Side-chain recognition at a helical surface of an archaeal TfoX domain

The surface covered by the binder was largely helical, with charged side chains interspersed among small and hydrophobic ones and short loops at its margins. It belonged to an archaeal TfoX N-terminal domain-containing protein, and the binder was an antibody Fv. All structures and changes in binding described here were computed, not measured.

Target sequence: MEWKKALAELVELLAQRMKKVDCQFREMFGYPAYFINGNMFTGVHAEDIFLRLSTSDIQKIMKTHSQVTPFEPMPGRAMSGYVVIPKTVHMNDKAFAEWLGRSIEYVSSLPPKQKKR

Starting Fv: VH: DVQLQESGPSLVKPSQTLSLTCSVTGDSIKSKVWSWIRKFPGNRLEYMGFVYFDGSTYYNPSLKSRISITRDTSKNQYYLDLNSVTTEDTATYYCANGSGEYWGQGTLVTVSA VL: DIVLTQSPATLSVTPGNSVSLSCRASQSVDNYLHWYQQKSHESPRLLIKYISERESGIPSRFSGSGSGTDFTLSINSVETEDFGMYFCQQDVQTPDTFGGGTKLEIK

Computed backbone of the complex, before any changes:
Amino acid sequence: MEWKKALAELVELLAQRMKKVDCQFREMFGYPAYFINGNMFTGVHAEDIFLRLSTSDIQKIMKTHSQVTPFEPMPGRAMSGYVVIPKTVHMNDKAFAEWLGRSIEYVSSLPPKQKKR
Amino acid sequence: DVQLQESGPSLVKPSQTLSLTCSVTGDSIKSKVWSWIRKFPGNRLEYMGFVYFDGSTYYNPSLKSRISITRDTSKNQYYLDLNSVTTEDTATYYCANGSGEYWGQGTLVTVSA
Amino acid sequence: DIVLTQSPATLSVTPGNSVSLSCRASQSVDNYLHWYQQKSHESPRLLIKYISERESGIPSRFSGSGSGTDFTLSINSVETEDFGMYFCQQDVQTPDTFGGGTKLEIK
């Protein structure tokens, strides 16, 4: 069984960081996810924090942090534009805030995805 | 390009509050991490604290009861308040982004009666 | 607090020669080790981030290496504009800390 509950401390970590960010929360297939203008940018999948970044920032984070990997919510199927943020990054509050900020800036620049409400 | 500029008094009396402003152009402060650093006479550098993208702060424990870092995202500025200064707070004060890519020019603040 | 010990405190070099500056951490800093240059009356300038990544616009004669607790900034063929202070800095854990610096001066 590949399905695991989202790790509670990661859920809490992201929730605190998103508290003052103008974004929307949803559960996606039982996992917490955060959206700006209908575009997902971060969340917790099982024991992993995932993050959406521009192509150039994906190259930079993978070069800088060797434990960063493509986000594969289904094994063998990487989700384009998403990476997994390792413990060595999300446990470092300053480093994680910088990458989160880059993600927010990138996703805020994307065309809105409308889900009618 | 991103530019940072410190402003504020160059002379502060002991027991007063040192207040500085960092003005940022070329980037928005609301989605990034921004810091205050100081350099003492004798070339010792000290990180004072950060303000994060969500407005939360981290302060160096050595300063925790005296320091406040705030921001005004509408002016694209962030601020340092250091209370109850002594002559030991005489230093050059810098603002910088969290990763240290961009620094202000620095402002010397002298604490003297 | 993580202490960064830089050696030597002063390094005198003839332009054209190569030098290595040492930074030793009191505990592992993972790859969160960065190098700054500061010339007289200037702000610190980021040279190397994450041990070995040269910041944009930094000449290729600057390089960084090391791991764990022992780190080196190398300057191949020192030029006259390279004289000044060099600081290592860690941000693996709070408070962020700097080394005491190495002064690079003309011999």
């Amino acid at each position: 069984m590949e399905w695991k509950k989202a790790l509670a401390e990661l859920v809490e970590l992201l929730a605190q960081r998103m508290k003052k960010v103008d974004c929307q929360f949803r559960e996606m297939f039982g996992y917490p996810a955060y959206f700006i203008n209908g575009n997902m940018f971060t969340g917790v999948h099982a024991e992993d924090i995932f993050l959406r970044l521009s192509t150039s920032d994906i190259q930079k984070i993978m070069k800088t942090h060797s434990q960063v990997t493509p986000f594969e919510p289904m094994p063998g199927r990487a989700m384009s534009g998403y990476v997994v943020i390792p413990k060595t990054v999300h446990m470092n509050d300053k480093a994680f805030a910088e990458w989160l900020g880059r993600s927010i800036e990138y996703v805020s620049s994307l065309p809105p995805k409308q889900k009618k409400r | 390009d991103v530019q940072l500029q410190e402003s504020g008094p160059s002379l502060v009396k002991p027991s007063q509050t040192l207040s500085l402003t960092c003005s940022v152009t070329g980037d928005s402060i609301k989605s990034k991490v921004w810091s205050w650093i100081r350099k003492f006479p004798g070339n010792r550098l000290e990180y004072m604290g950060f303000v994060y993208f969500d407005g939360s702060t981290y302060y160096n424990p050595s300063l925790k009861s005296r320091i406040s870092i705030t921001r005004d995202t509408s002016k694209n500025q962030y601020y340092l308040d250091l209370n109850s200064v002594t002559t030991e707070d005489t230093a050059t004060y810098y603002c910088a982004n969290g990763s240290g890519e961009y620094w202000g020019q620095g402002t010397l603040v002298t604490v003297s009666a | 607090d993580i202490v960064l010990t830089q050696s030597p405190a002063t390094l005198s070099v003839t332009p054209g020669n190569s030098v290595s500056l040492s930074c030793r951490a009191s505990q592992s800093v993972d790859n969160y080790l960065h190098w700054y240059q500061q010339k007289s009356h200037e702000s610190p300038r980021l040279l190397i981030k994450y041990i070995s990544e040269r910041e944009s616009g930094i000449p290729s004669r600057f390089s960084g290496s090391g791991s764990g607790t022992d780190f080196t900034l190398s300057i191949n063929s020192v030029e006259t504009e390279d004289f000044g202070m060099y600081f290592c800095q860690q941000d693996v854990q709070t408070p962020d800390t700097f080394g005491g610096g190495t002064k690079l001066e003309i011999k």

The prefixes H: and L: mark the binder's heavy and light chains, and unprefixed residues belong to the target. Numbering runs sequentially along each chain rather than by an antibody convention. Each candidate carried one substitution and was compared with the parent, the best design up to that point.

Candidate 1. L:Asp96Glu lengthened an acidic side chain in CDR-L3 that formed a salt bridge with Lys94. The substitution was predicted to be helpful, and this candidate became the parent. Glutamate kept the salt bridge and also packed against the lysine. Its extra methylene probably allowed a closer fit without sacrificing the charge pairing.

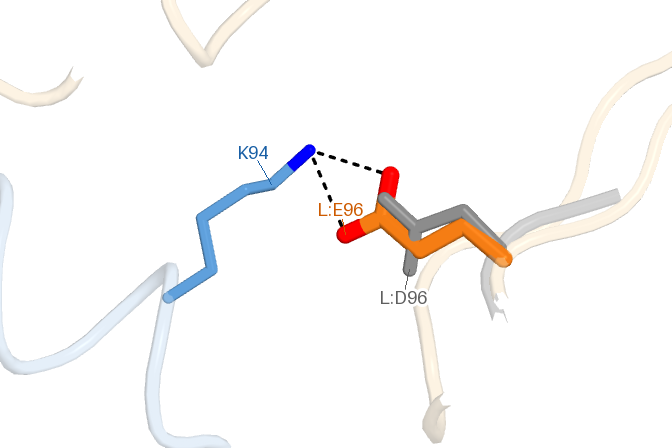
L:Asp96Glu beside Lys94, with the old side chain in gray, the new one in orange and the target in blue. Throughout, dashed lines are the polar contacts of just the one model drawn; the description keeps to bonds found in a majority of the models.

Candidate 2. In CDR-L2, L:Glu53Lys reversed the charge of a residue that lay against Lys63 and hydrogen-bonded to Thr64. The prediction was strongly harmful, so the parent stayed. No reliable binding arrangement emerged for the candidate. Repulsion between the new lysine and Lys63 was a plausible cause.

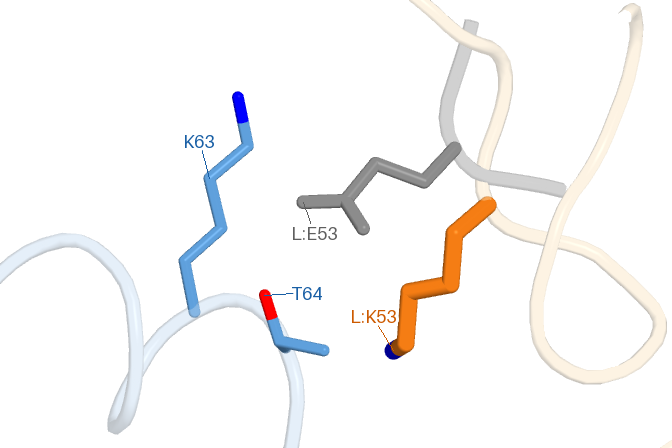
L:Glu53Lys with Lys63 and Thr64.

Candidate 3. L:Asp91Ser replaced a CDR-L3 aspartate that packed and formed a salt bridge with Lys94, while its backbone hydrogen-bonded to Asn92. Predicted to be helpful, the change was carried forward. Serine retained only the backbone bond; elsewhere, H:Phe53 and H:Asp54 engaged Arg17, and L:Glu53 packed against Thr64. With L:Glu96 already pairing with Lys94, a second buried carboxylate may have cost more in lost hydration than it returned.

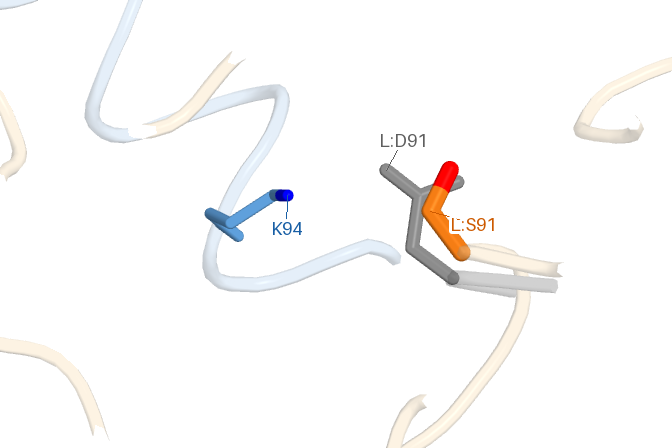
L:Asp91Ser near Lys94.

Candidate 4. H:Gly98Leu added a side chain in CDR-H3, where the glycine backbone hydrogen-bonded to Lys94. It was predicted to be very harmful and was discarded. The complex could not be modelled with confidence. Glycine permits close approach and unusual backbone angles, and leucine may have denied the loop either advantage.

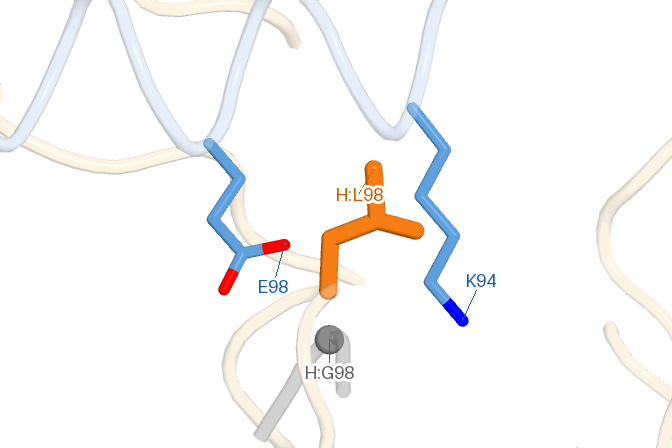
H:Gly98Leu with Lys94 and Glu98.

Candidate 5. L:Ser91Pro altered the CDR-L3 residue whose backbone bonded to Asn92. The parent was kept, because proline was predicted to be severely harmful. The model gave no dependable placement of the Fv. Aspartate and serine had both supported the backbone bond, whereas proline, with its constrained ring and no amide hydrogen, probably disturbed the local geometry.

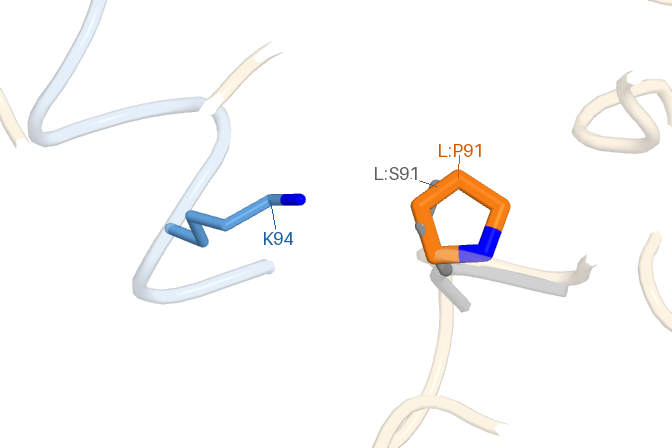
L:Ser91Pro overlaid on the parent's pose, near Lys94.

Candidate 6. In CDR-H2, H:Tyr52Arg exchanged an aromatic ring that rested on Asp93, Lys94 and Ala97 for a flexible cation. This was predicted to be highly harmful and was not retained. The candidate's position on the target was uncertain. Although arginine might have paired with Asp93, it probably replaced the ring's packing poorly and brought positive charge close to Lys94 and Arg17.

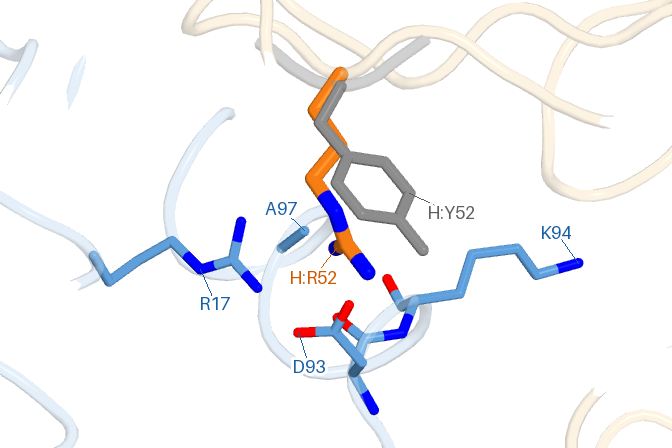
H:Tyr52Arg overlaid on the parent's pose, with Arg17, Asp93, Lys94 and Ala97.

Candidate 7. H:Val33Pro changed a CDR-H1 residue packed against Lys94, Ala97 and Glu98. A strongly harmful effect was predicted, and valine remained. Proline touched the same residues, but its neighbors shifted: H:Tyr52 lost Lys94, and H:Phe53 and H:Asp54 lost Arg17, while H:Tyr47 gained a hydrogen bond to Lys94 and H:Asp54 met Lys20. The backbone constraint may have displaced the adjacent CDR-H2 loop.

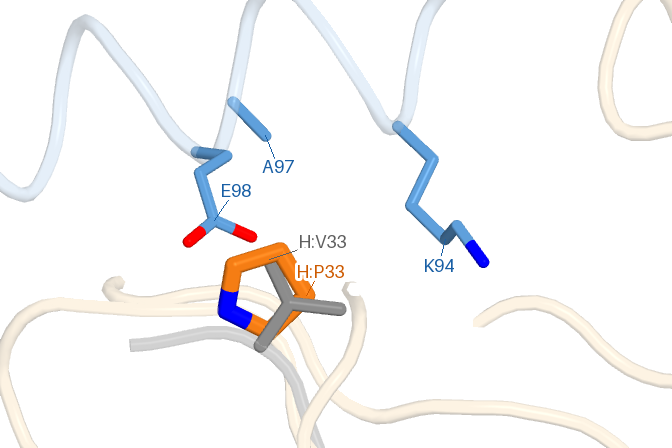
H:Val33Pro with Lys94, Ala97 and Glu98.

Candidate 8. L:Tyr50Leu put a branched aliphatic group in place of a CDR-L2 ring that covered Thr64 and His65. The candidate was set aside, its substitution predicted to be very harmful. Leucine reached only Thr64. The backbone bonds from H:Ser99 to Glu98 and from L:Val92 to Asn92 disappeared, although H:Tyr47 gained a bond to Lys94. Leucine's shape or lack of polarity may have suited this polar patch poorly.

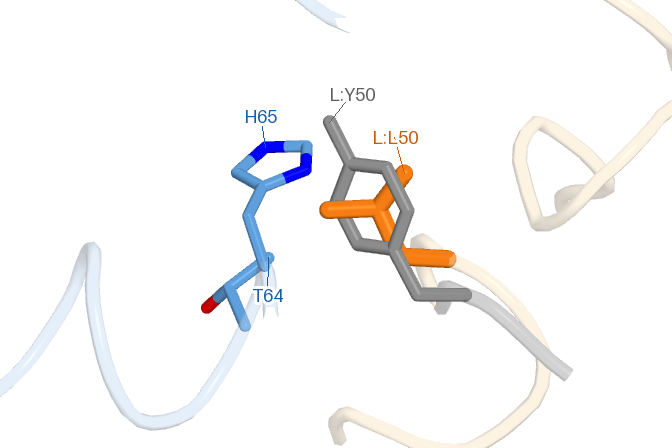
L:Tyr50Leu with Thr64 and His65.

Candidate 9. At the base of CDR-H2, H:Phe50Pro replaced a ring that packed on Lys94. It was predicted to be severely harmful, leaving the parent in place. Proline made no consistent target contact, and L:Glu53 lost its packing on Thr64, though H:Tyr52 gained a bond to the Lys94 backbone. Loss of the aromatic face beside the lysine was a likely cause, perhaps compounded by backbone strain.

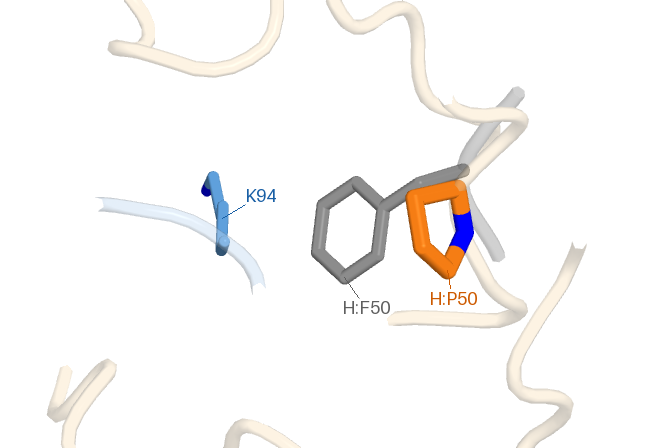
H:Phe50Pro near Lys94.

Candidate 10. L:Glu53Val removed the charge from a residue that, in this parent, packed on Thr64 and hydrogen-bonded to both its side chain and backbone. The exchange was predicted to be harmless but offered no clear gain, so it was not adopted. Valine packed on Lys63 and Thr64, while H:Tyr52 lost contact with Lys94 and H:Asp54 lost its salt bridge to Arg17. Glutamate's hydrogen bonds thus seemed replaceable, suggesting that lysine's earlier penalty came from its positive charge.

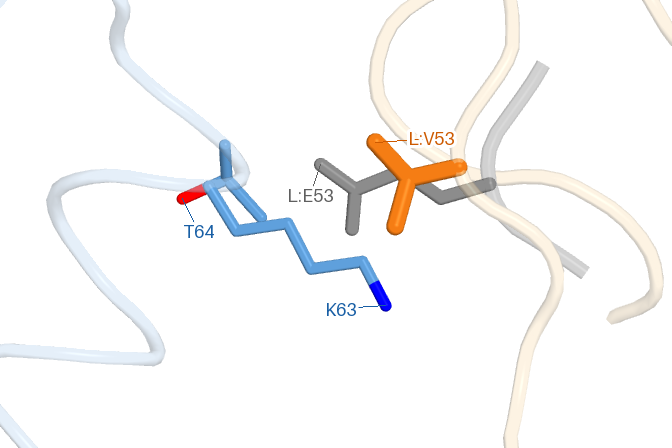
L:Glu53Val with Lys63 and Thr64.

Candidate 11. H:Phe50Gln substituted a polar amide for the ring lying against Lys94. Glutamine was predicted to be highly harmful and went no further. It still packed on the lysine, so the contacts alone did not explain the result. Together with the proline candidate, it suggested a need for the ring itself, which can offer broad hydrophobic packing and cation–π attraction.

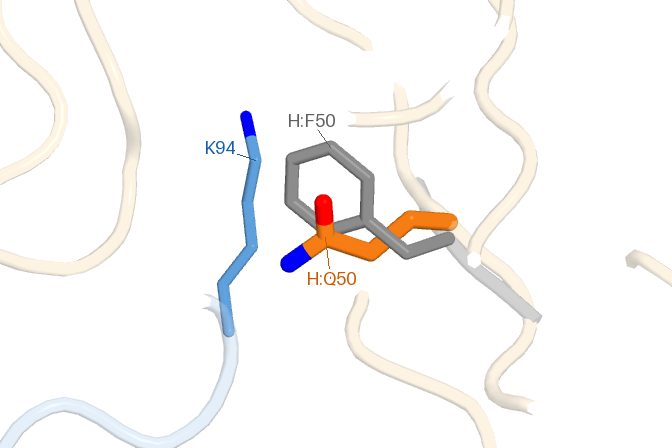
H:Phe50Gln near Lys94.

Candidate 12. In CDR-L1, L:Tyr32Ile replaced a residue that packed on His65, Asn92 and Ala95 and hydrogen-bonded to the Thr88 backbone. The predicted effect was very harmful, and the parent stood. No trustworthy bound structure was obtained. The shorter, β-branched isoleucine probably could not fill the space occupied by a flat ring.

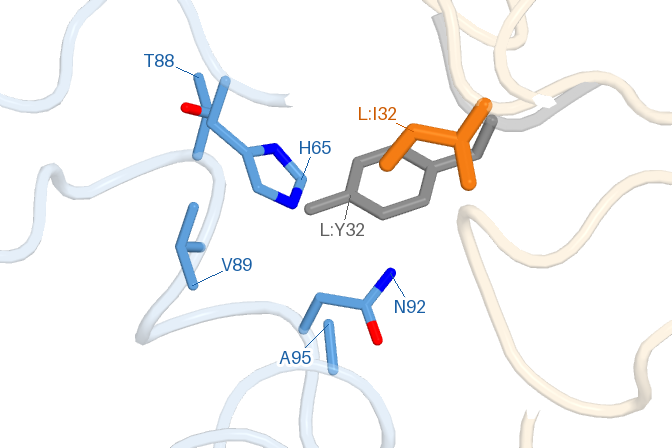
L:Tyr32Ile overlaid on the parent's pose, with His65, Thr88, Val89, Asn92 and Ala95.

Candidate 13. L:Tyr50Gln introduced an amide where tyrosine covered Thr64 and His65. It was predicted to be harmless, with no advantage over the parent, which was kept. Like leucine, glutamine touched only Thr64, so losing His65 could not by itself explain leucine's penalty. New contacts with Glu105, Arg17 and Glu98 elsewhere accompanied losses at Lys94, Asn92 and the Thr64 backbone. These may have balanced out, or the site may favor the polarity that glutamine shares with tyrosine.

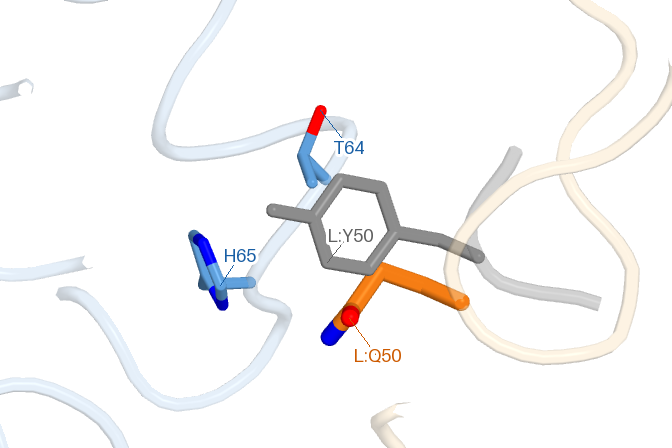
L:Tyr50Gln with Thr64 and His65.

Candidate 14. H:Ser31Phe enlarged a CDR-H1 residue that touched only Gly101. The larger side chain was predicted to be helpful, making this the new parent. Phenylalanine extended across Gly101, Ile104 and Glu105, although H:Phe53 lost its packing on Arg17. Glycine leaves a shallow hollow on a helix, and the ring probably filled it while burying hydrophobic surface on Ile104.

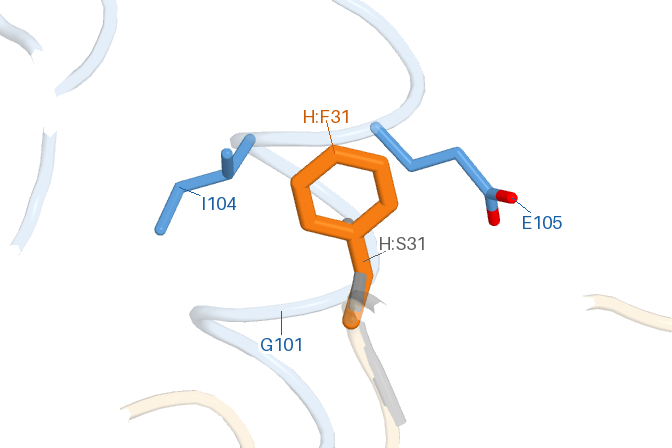
H:Ser31Phe with Gly101, Ile104 and Glu105.

Candidate 15. L:Tyr32Phe removed the hydroxyl from the residue that bonded to the Thr88 backbone and packed on His65, Asn92 and Ala95. The deletion was predicted to be harmless, but without a clear benefit tyrosine was retained. Phenylalanine kept His65 and Asn92 while giving up Thr88 and Ala95. Set beside isoleucine, this implied that the ring mattered more than the hydrogen bond.

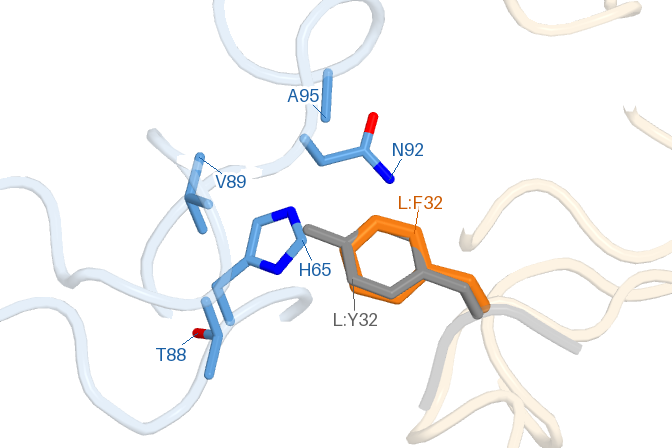
L:Tyr32Phe with His65, Thr88, Val89, Asn92 and Ala95.

The best design overall was candidate 14, which combined L:Asp96Glu, L:Asp91Ser and H:Ser31Phe. It was predicted to be a large improvement on the starting Fv, and its interface was modelled with confidence.

Final Fv: VH: DVQLQESGPSLVKPSQTLSLTCSVTGDSIKFKVWSWIRKFPGNRLEYMGFVYFDGSTYYNPSLKSRISITRDTSKNQYYLDLNSVTTEDTATYYCANGSGEYWGQGTLVTVSA VL: DIVLTQSPATLSVTPGNSVSLSCRASQSVDNYLHWYQQKSHESPRLLIKYISERESGIPSRFSGSGSGTDFTLSINSVETEDFGMYFCQQSVQTPETFGGGTKLEIK

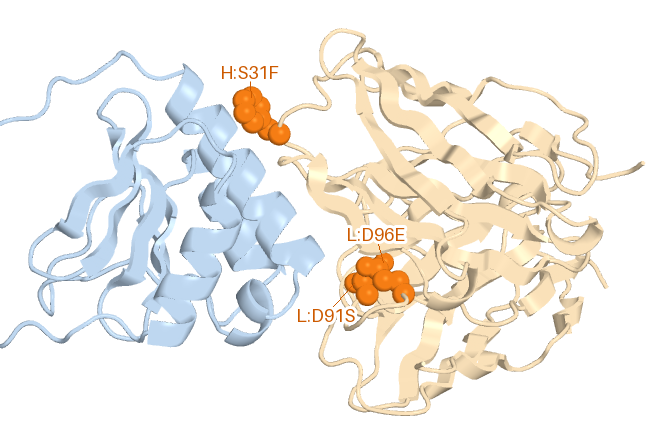
The final complex, with the target in pale blue, the binder in pale orange and the side chains that differ from the start as orange spheres.

The predictions favored a binder organized around Lys94, with glutamate at L:96 supplying the countercharge, aromatic rings at H:50 and H:52, and valine at H:33. Close by, they favored glycine at H:98 and a small, neutral serine at L:91, both hydrogen-bonding through the backbone. Further along the helix, phenylalanine at H:31 covered Gly101 and Ile104, beside the hydrophobic patch held by H:Phe53.

On the light-chain side, His65 and Asn92 called for an aromatic ring at L:32, with or without a hydroxyl. The Thr64 patch accepted tyrosine or glutamine at L:50, and glutamate or valine at L:53. The predictions argued against positive charge at L:53 or H:52, proline at L:91, H:33 or H:50, bulk at H:98, leucine at L:50, and the loss of the ring at H:50 or L:32.